Researcher: One leucine, on a strand of trans-3-hydroxy-L-proline dehydratase (LhpH) from Colwellia psychrerythraea, is touched by three side chains of our starting nanobody at once.

The enzyme is the target: MTKNIAQAAVKFEQWQPKIEQESYLTINSLECHTGGEPLRIITSGFPVLKGNTILAKANDCKQNYDQLRRALMFEPRGHADMYGAIITDAERDDSHFGAVFIHNEGYSSMCGHAVIALTKTAVESGVVARTGDVTQVVIDVPCGQIYAMAYSHNNVVKHVSFQCVPSFVYAKDQQVEVDGIGMVQFDIAYGGAFYAYVQASSLGLSLVPEQQEKLIAYGRKIKQAIIPQFEINHPTTAELSFLYGVIFIDDSPNQDVHSRNVCIFADGELDRSPTGSGVSGRIALHHAKQQIVLNETITIESILASSFSVRAIETVCFAGFDAVIPEVTGDAYVCGKGQWFINAEDPLKYGFLLR

The nanobody is the binder: QVQLVESGGGLVQAGGSLRLSCAASEYDFTNYAMAWFRRAPGKEREFVAAIHYTGKDTYYADSVKGRFTISRDHAKNTVSLQMNSLRPEDTAVYYCAIKYAYGMDSTPDQYKFWGQGTRVTVSA

This is the structural model for those sequences.
């Protein structure tokens, strides 16, 4: 039993929407972060999405309910760079559940920080029954089926690992002239999305929160300069044939970790986490450059000094590429529960972004 | 999959009563409006009644107003149609349907999930 902070607070806490007088939609969520990157897990009140596949369900959301994505991702219910997952039924009989990923700019096919948070909360909520200190969670996402492992101590999930898609080097030692910056050197790798990897120090950048505006601006310019001058062709899936973002790499001030990355993705979003698909592409680069061996784990920090660990667990041939299978490990935290009201008469009901 | 299962149909004499029920799957339908439609032999589906997702408002086709009452039970995910003073013209297959979000709608195209139907026959 928790006493209220004041006598008046009791009445504030008891407020309920006046449904007989006003039309409110009520949507519930579990609020998480993985390494600082937010995940709003939408659990009830959202429309049941149609489709036999997760990709079809995502398309139903995009076509029929995109205003609800905005309502939950934009101010005042969300914020710039907000991220979420809509829980769905599984697509496959051997999966536990499905998820549609949403964010400020739209929809994603895969999201490592989201897999980590979903896996933790699925085990801790009982969606997936525990099988000991290590529990497997199988999630259908737009790009396929994800196998994750929850590592518990005293019934609390402390770490989550998942195997990523075959990850490979697309191009090494490329360069492009970027207006206002100069000549930029980069590598391209795929770890679930294509990224250009750029050494931050070569551009006078520091991977610290104080430089976030400059990092975003540089990431946008570099991406826009690469796109018209360099073809990106995914070997099996034409819809994935695009440069998703730019990852800035630098040494870390923390001697206990390998390095730091900052990903600028989509239309200028900054990942607060080290980026799961980004570290997957990095491990493929390091393996191809003979800088690591199989099962050698490295730890990579975000701009917030949160970290993921990553290793290459095996080599595979993927459509003519020499690829690796990365395993990414990270930690998520539950930071809230949300109950969100969308009033039909609110002229700002579907949210806004001031930026 | 969302499933809607109607029950309570059958044969009844004119002037009689029937109560239809529709059970929806165990999804959260808090924000859904629920409705009944019907289709007589050789005719298009027609609107019968709808109830707002809050339960506060109901809407009826003119042909049934005063005789039929729609209700819902949020806890059980059910919608019901009490049909009194039945006429032979009420003979039809009755369908339960649901739609998400604000308002009620008499247009079938606005409803995304539909039941299989239950037959009501009203004899002279």

Modeller: That is target Leu25, which meets binder Asn31, Tyr100 and Tyr102. Numbering runs sequentially along each chain, without an antibody scheme. All structures and binding outcomes here are predictions from modelled interfaces, not measurements. Each candidate is compared with the parent sequence, the best design up to that point.

Researcher: What does K112F+F113I do in CDR3?

Modeller: It is predicted to diminish binding sharply. In the parent sequence, binder Lys112 forms a salt bridge with target Asp60 and a backbone hydrogen bond to target Lys50, while binder Phe113 rests against that same lysine. The candidate has no reliable placement on the target, and neither change can be blamed individually.

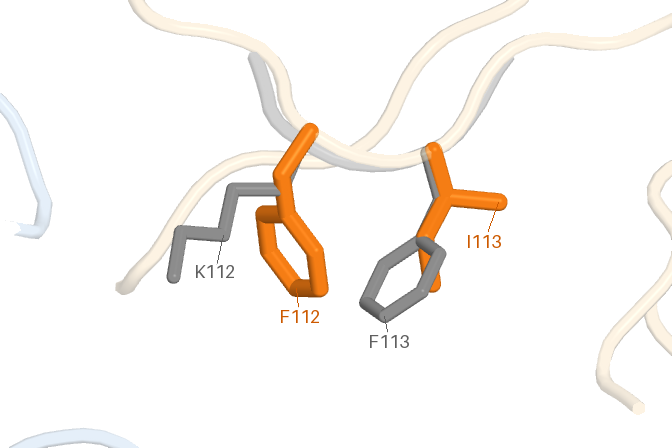
K112F+F113I, with the old binder overlaid on the new pose, old side chains gray and new ones orange; target residues, blue elsewhere, are out of range. Dashes in these pictures mark polar contacts in a single prediction; the discussion ignores those that don't recur across predictions.

Researcher: And Y100L+K112E, also in CDR3?

Modeller: This scores far below the parent sequence. Binder Tyr100 lies among target Leu25, Phe46, Pro47, Tyr65 and Leu68 and hydrogen-bonds to the backbone of target Gly45. With both changes, the binding position becomes uncertain. Leucine may fill that hydrophobic patch poorly, and glutamate may repel target Asp60, but the effects cannot be separated.

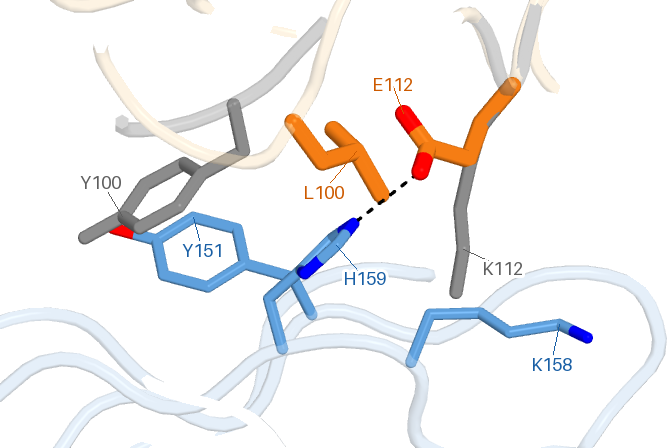
Y100L+K112E, with the old binder overlaid on the new pose, near target Tyr151, Lys158 and His159.

Researcher: How does D57F+K112Q fare?

Modeller: Computed binding goes up, and both changes enter the parent sequence. Binder Asp57 in CDR2 has no lasting contact, whereas Phe57 leans on target Glu20. Binder Gln112 gives up the salt bridge but keeps the backbone bond to target Lys50. Removing a negative charge near a glutamate plausibly helps, though the gain belongs to the pair.

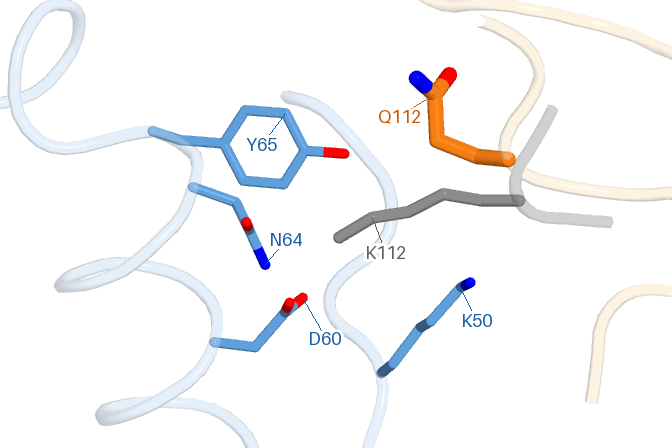
K112Q beside target Lys50, Asp60, Asn64 and Tyr65.

Researcher: What about Y32F+F57D?

Modeller: It is predicted to bind much more weakly, and no dependable complex emerges. Phe32 in CDR1 lacks the hydroxyl that lets tyrosine bond to the backbone of target Val48, and binder Asp57 removes the ring beside target Glu20. The starting design docks with Asp57, which casts suspicion on Y32F without isolating it.

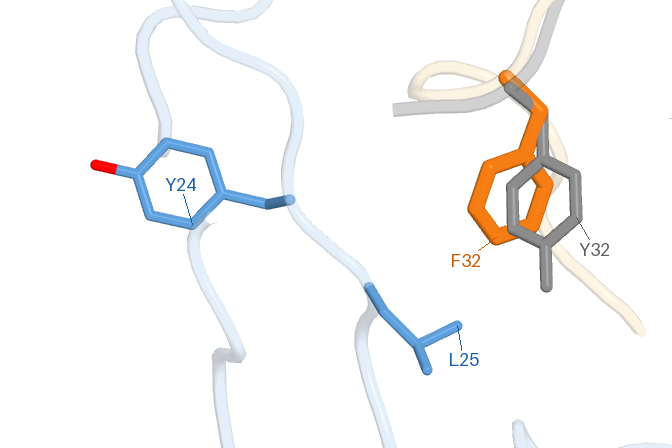
Y32F, with the old binder overlaid on the new pose, near target Tyr24 and Leu25.

Researcher: What happens with Q112M alone?

Modeller: Computed binding goes down steeply. Binder Gln112 holds target Lys50 through its backbone, which methionine could also do, yet this candidate cannot be placed with confidence. The contacts don't explain that. Perhaps the position needs a polar side chain such as glutamine or lysine.

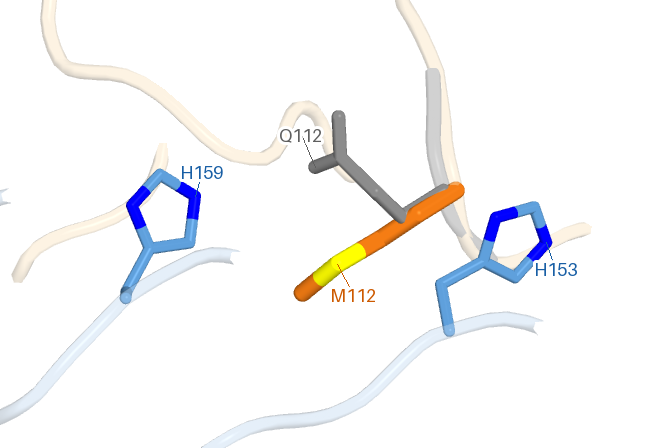
Q112M, with the old binder overlaid on the new pose, near target His153 and His159.

Researcher: And F113W next door?

Modeller: It scores about level with the parent sequence, so Phe113 stays. Either ring sits against target Val48 and Lys50, suggesting room for a larger aromatic. Other contacts are traded: binder Thr30 reaches target Gly45, for example, while binder Phe57 leaves target Glu20.

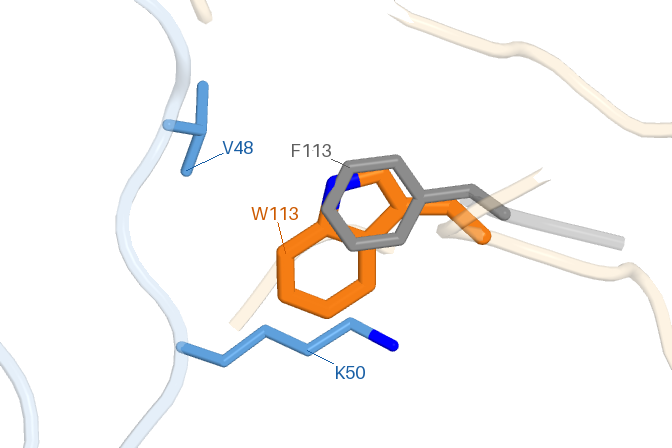
F113W beside target Val48 and Lys50.

Researcher: How about F113R?

Modeller: That scores far below the parent sequence. The ring's contacts with target Val48 and Lys50 give way to an unreliable placement. Arginine probably makes a poor substitute for a flat hydrophobic surface, and it would bring positive charge close to the lysine.

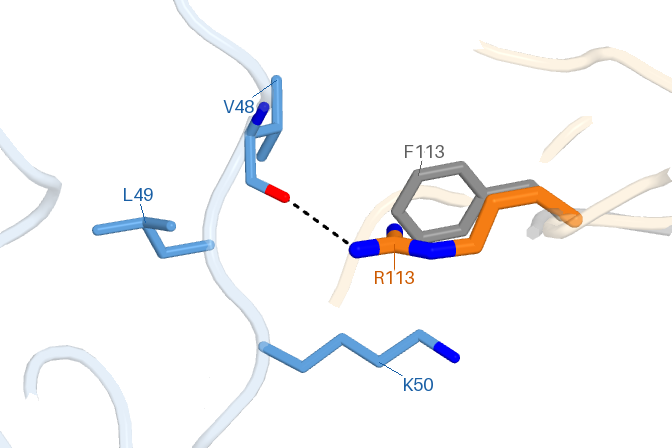
F113R with target Val48, Leu49 and Lys50.

Researcher: What does Y102I do, earlier in CDR3?

Modeller: Computed binding probably goes down, so the tyrosine stays. Binder Tyr102 spans two target segments, Ser23 to Leu25 and Ile342 to Ala344, and hydrogen-bonds to the Ile342 backbone. Isoleucine instead touches target Gln67 and Leu68. It seems to lack the reach to bridge those segments, and it has no hydroxyl.

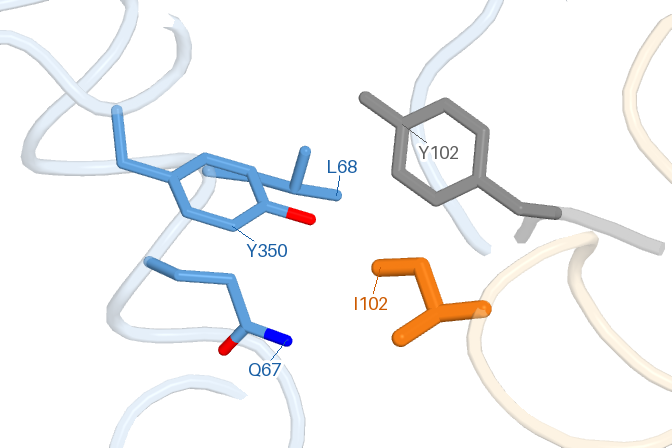
Y102I, with the old binder overlaid on the new pose, near target Gln67, Leu68 and Tyr350.

Researcher: And F113Y?

Modeller: It is predicted to boost binding slightly and is carried forward. Binder Tyr113 still lies against target Lys50, but now hydrogen-bonds to the backbone of target Val48, where phenylalanine only makes a nonpolar contact. The hydroxyl likely supplies the small gain.

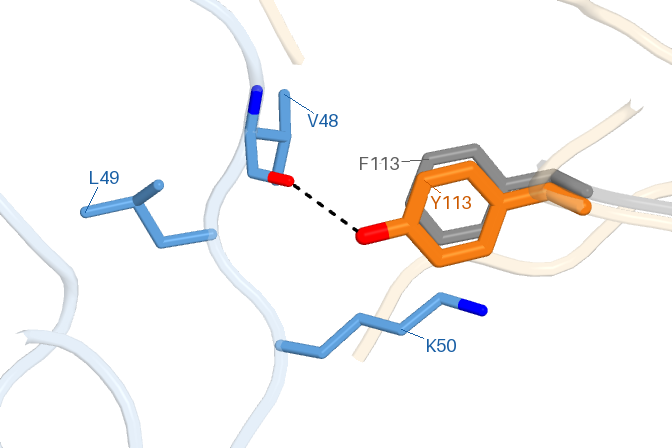
F113Y beside target Val48, Leu49 and Lys50.

Researcher: What comes of H52G in CDR2?

Modeller: The candidate is predicted to bind more tightly and becomes the parent sequence. Binder His52 has no stable contact, and Gly52 only grazes target Glu22. Its neighbours do more: binder Tyr53 and Thr54 both gain backbone hydrogen bonds to Glu22, and Tyr53 also presses against it, although Thr54 loses target Ile19. Less bulk or more backbone freedom may let the loop settle closer.

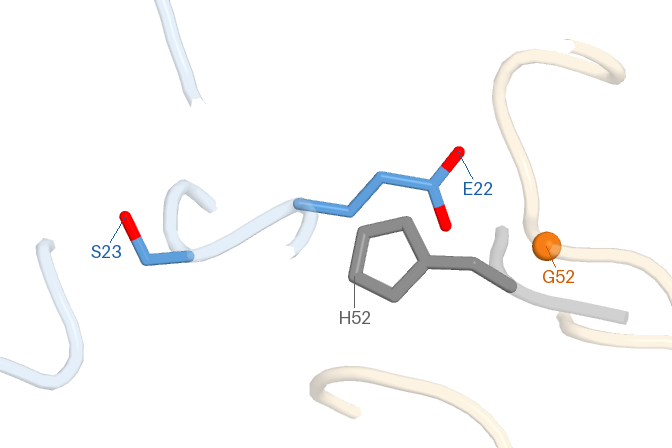
H52G beside target Glu22 and Ser23.

Researcher: How does A101S in CDR3 compare?

Modeller: Computed binding is essentially unchanged, and the change is not kept. Serine, like alanine, just brushes target Leu25, so its hydroxyl appears to add little. Elsewhere, binder Tyr100 gains packing against target Gly45 and binder Asp28 loses target Ser44, among other shifts.

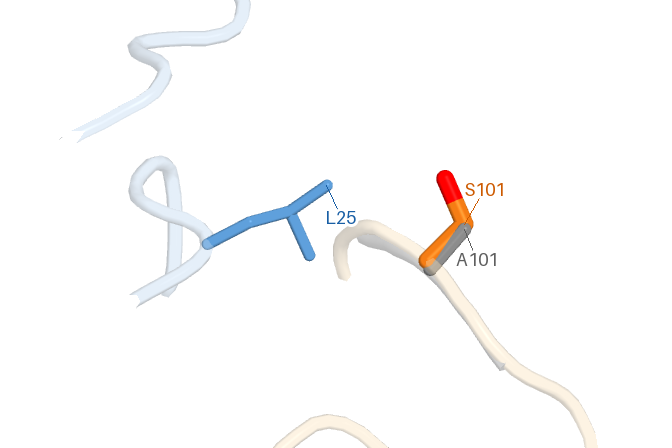
A101S beside target Leu25.

Researcher: And A101G?

Modeller: It scores above the parent sequence and replaces it. Glycine has the same marginal contact with target Leu25, so the contacts offer no explanation. One possibility is that a flexible link helps binder Tyr100 and Tyr102 fit their separate patches.

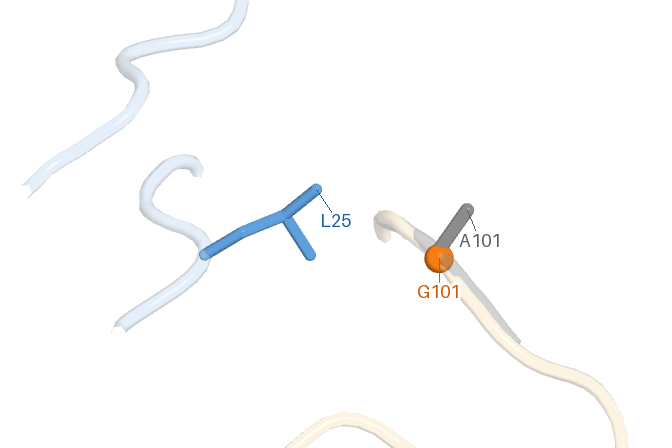
A101G beside target Leu25.

Researcher: What about Y32W+G55K, across CDR1 and CDR2?

Modeller: The pair is predicted to diminish binding and is dropped. Binder Trp32 touches target Pro47 and Val48 but loses tyrosine's hydrogen bond to the Val48 backbone. Binder Lys55, like glycine, hardly meets target Glu22. Binder Lys56 gains a salt bridge with target Glu20, while binder Phe57 and Tyr100 lose target Ile19 and Leu25 respectively. The missing hydrogen bond may matter, but either change could be responsible.

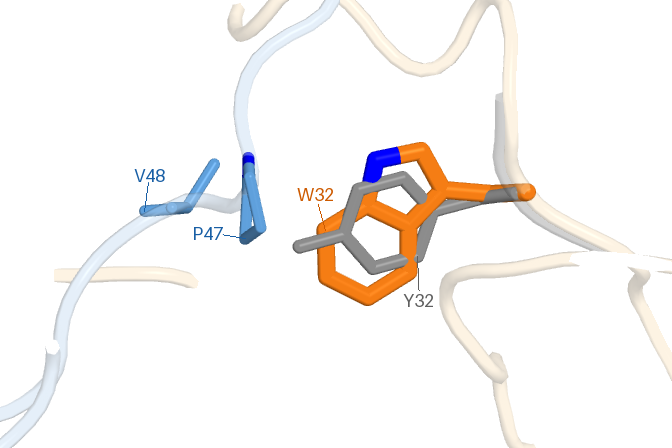
Y32W beside target Pro47 and Val48.

Researcher: What does N31Q do in CDR1?

Modeller: That candidate is predicted to bind more weakly, so Asn31 stays. Glutamine keeps the contact with target Leu25 and the bonds to the backbones of target Thr26 and Gly45, and adds packing against Thr26. However, binder Asp28 loses target Ser44 and Gly45, and binder Tyr32 loses target Pro47. The extra methylene seems to displace its neighbours.

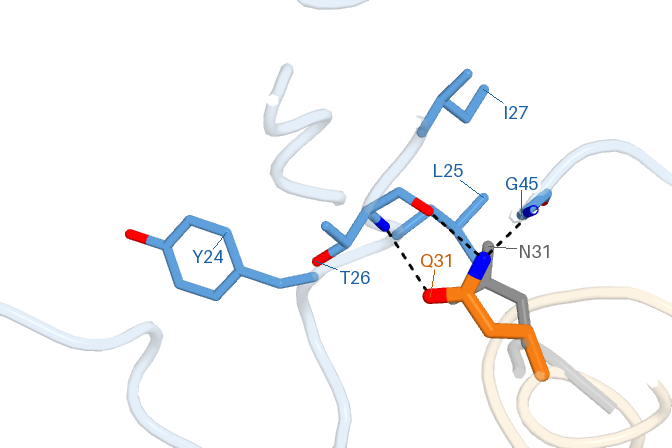
N31Q beside target Tyr24, Leu25, Thr26, Ile27 and Gly45.

Researcher: Which design is best overall?

Modeller: The one carrying H52G+D57F+A101G+K112Q+F113Y, which scores far above the start and has a confidently predicted interface.

Its sequence is: QVQLVESGGGLVQAGGSLRLSCAASEYDFTNYAMAWFRRAPGKEREFVAAIGYTGKFTYYADSVKGRFTISRDHAKNTVSLQMNSLRPEDTAVYYCAIKYGYGMDSTPDQYQYWGQGTRVTVSA

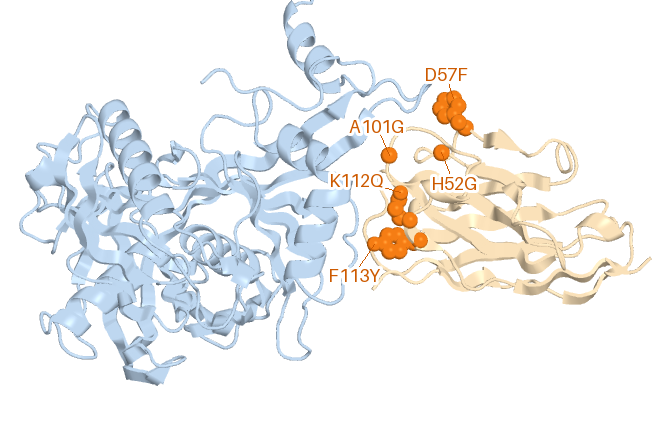
The whole final complex, with the target pale blue, the binder pale orange and the side chains that differ from the start as orange spheres.

Researcher: So what does this target want from a binder?

Modeller: The predictions favor tyrosines that cover nonpolar surface while hydrogen-bonding to exposed target backbone. Binder Tyr32 and Tyr113 bond to target Val48, binder Tyr100 to target Gly45, and binder Tyr102 to target Ile342. The evidence is cleanest at 113, less certain at 102, and comes only from paired changes at 32 and 100.

Around those rings, they favor a short amide at binder position 31, glycines at 52 and 101, and Phe57 together with Gln112, with CDR2 lying along the target loop from Ile19 to Glu22. They argue against methionine at 112, arginine at 113, a longer amide at 31 and, probably, isoleucine in place of the ring at 102.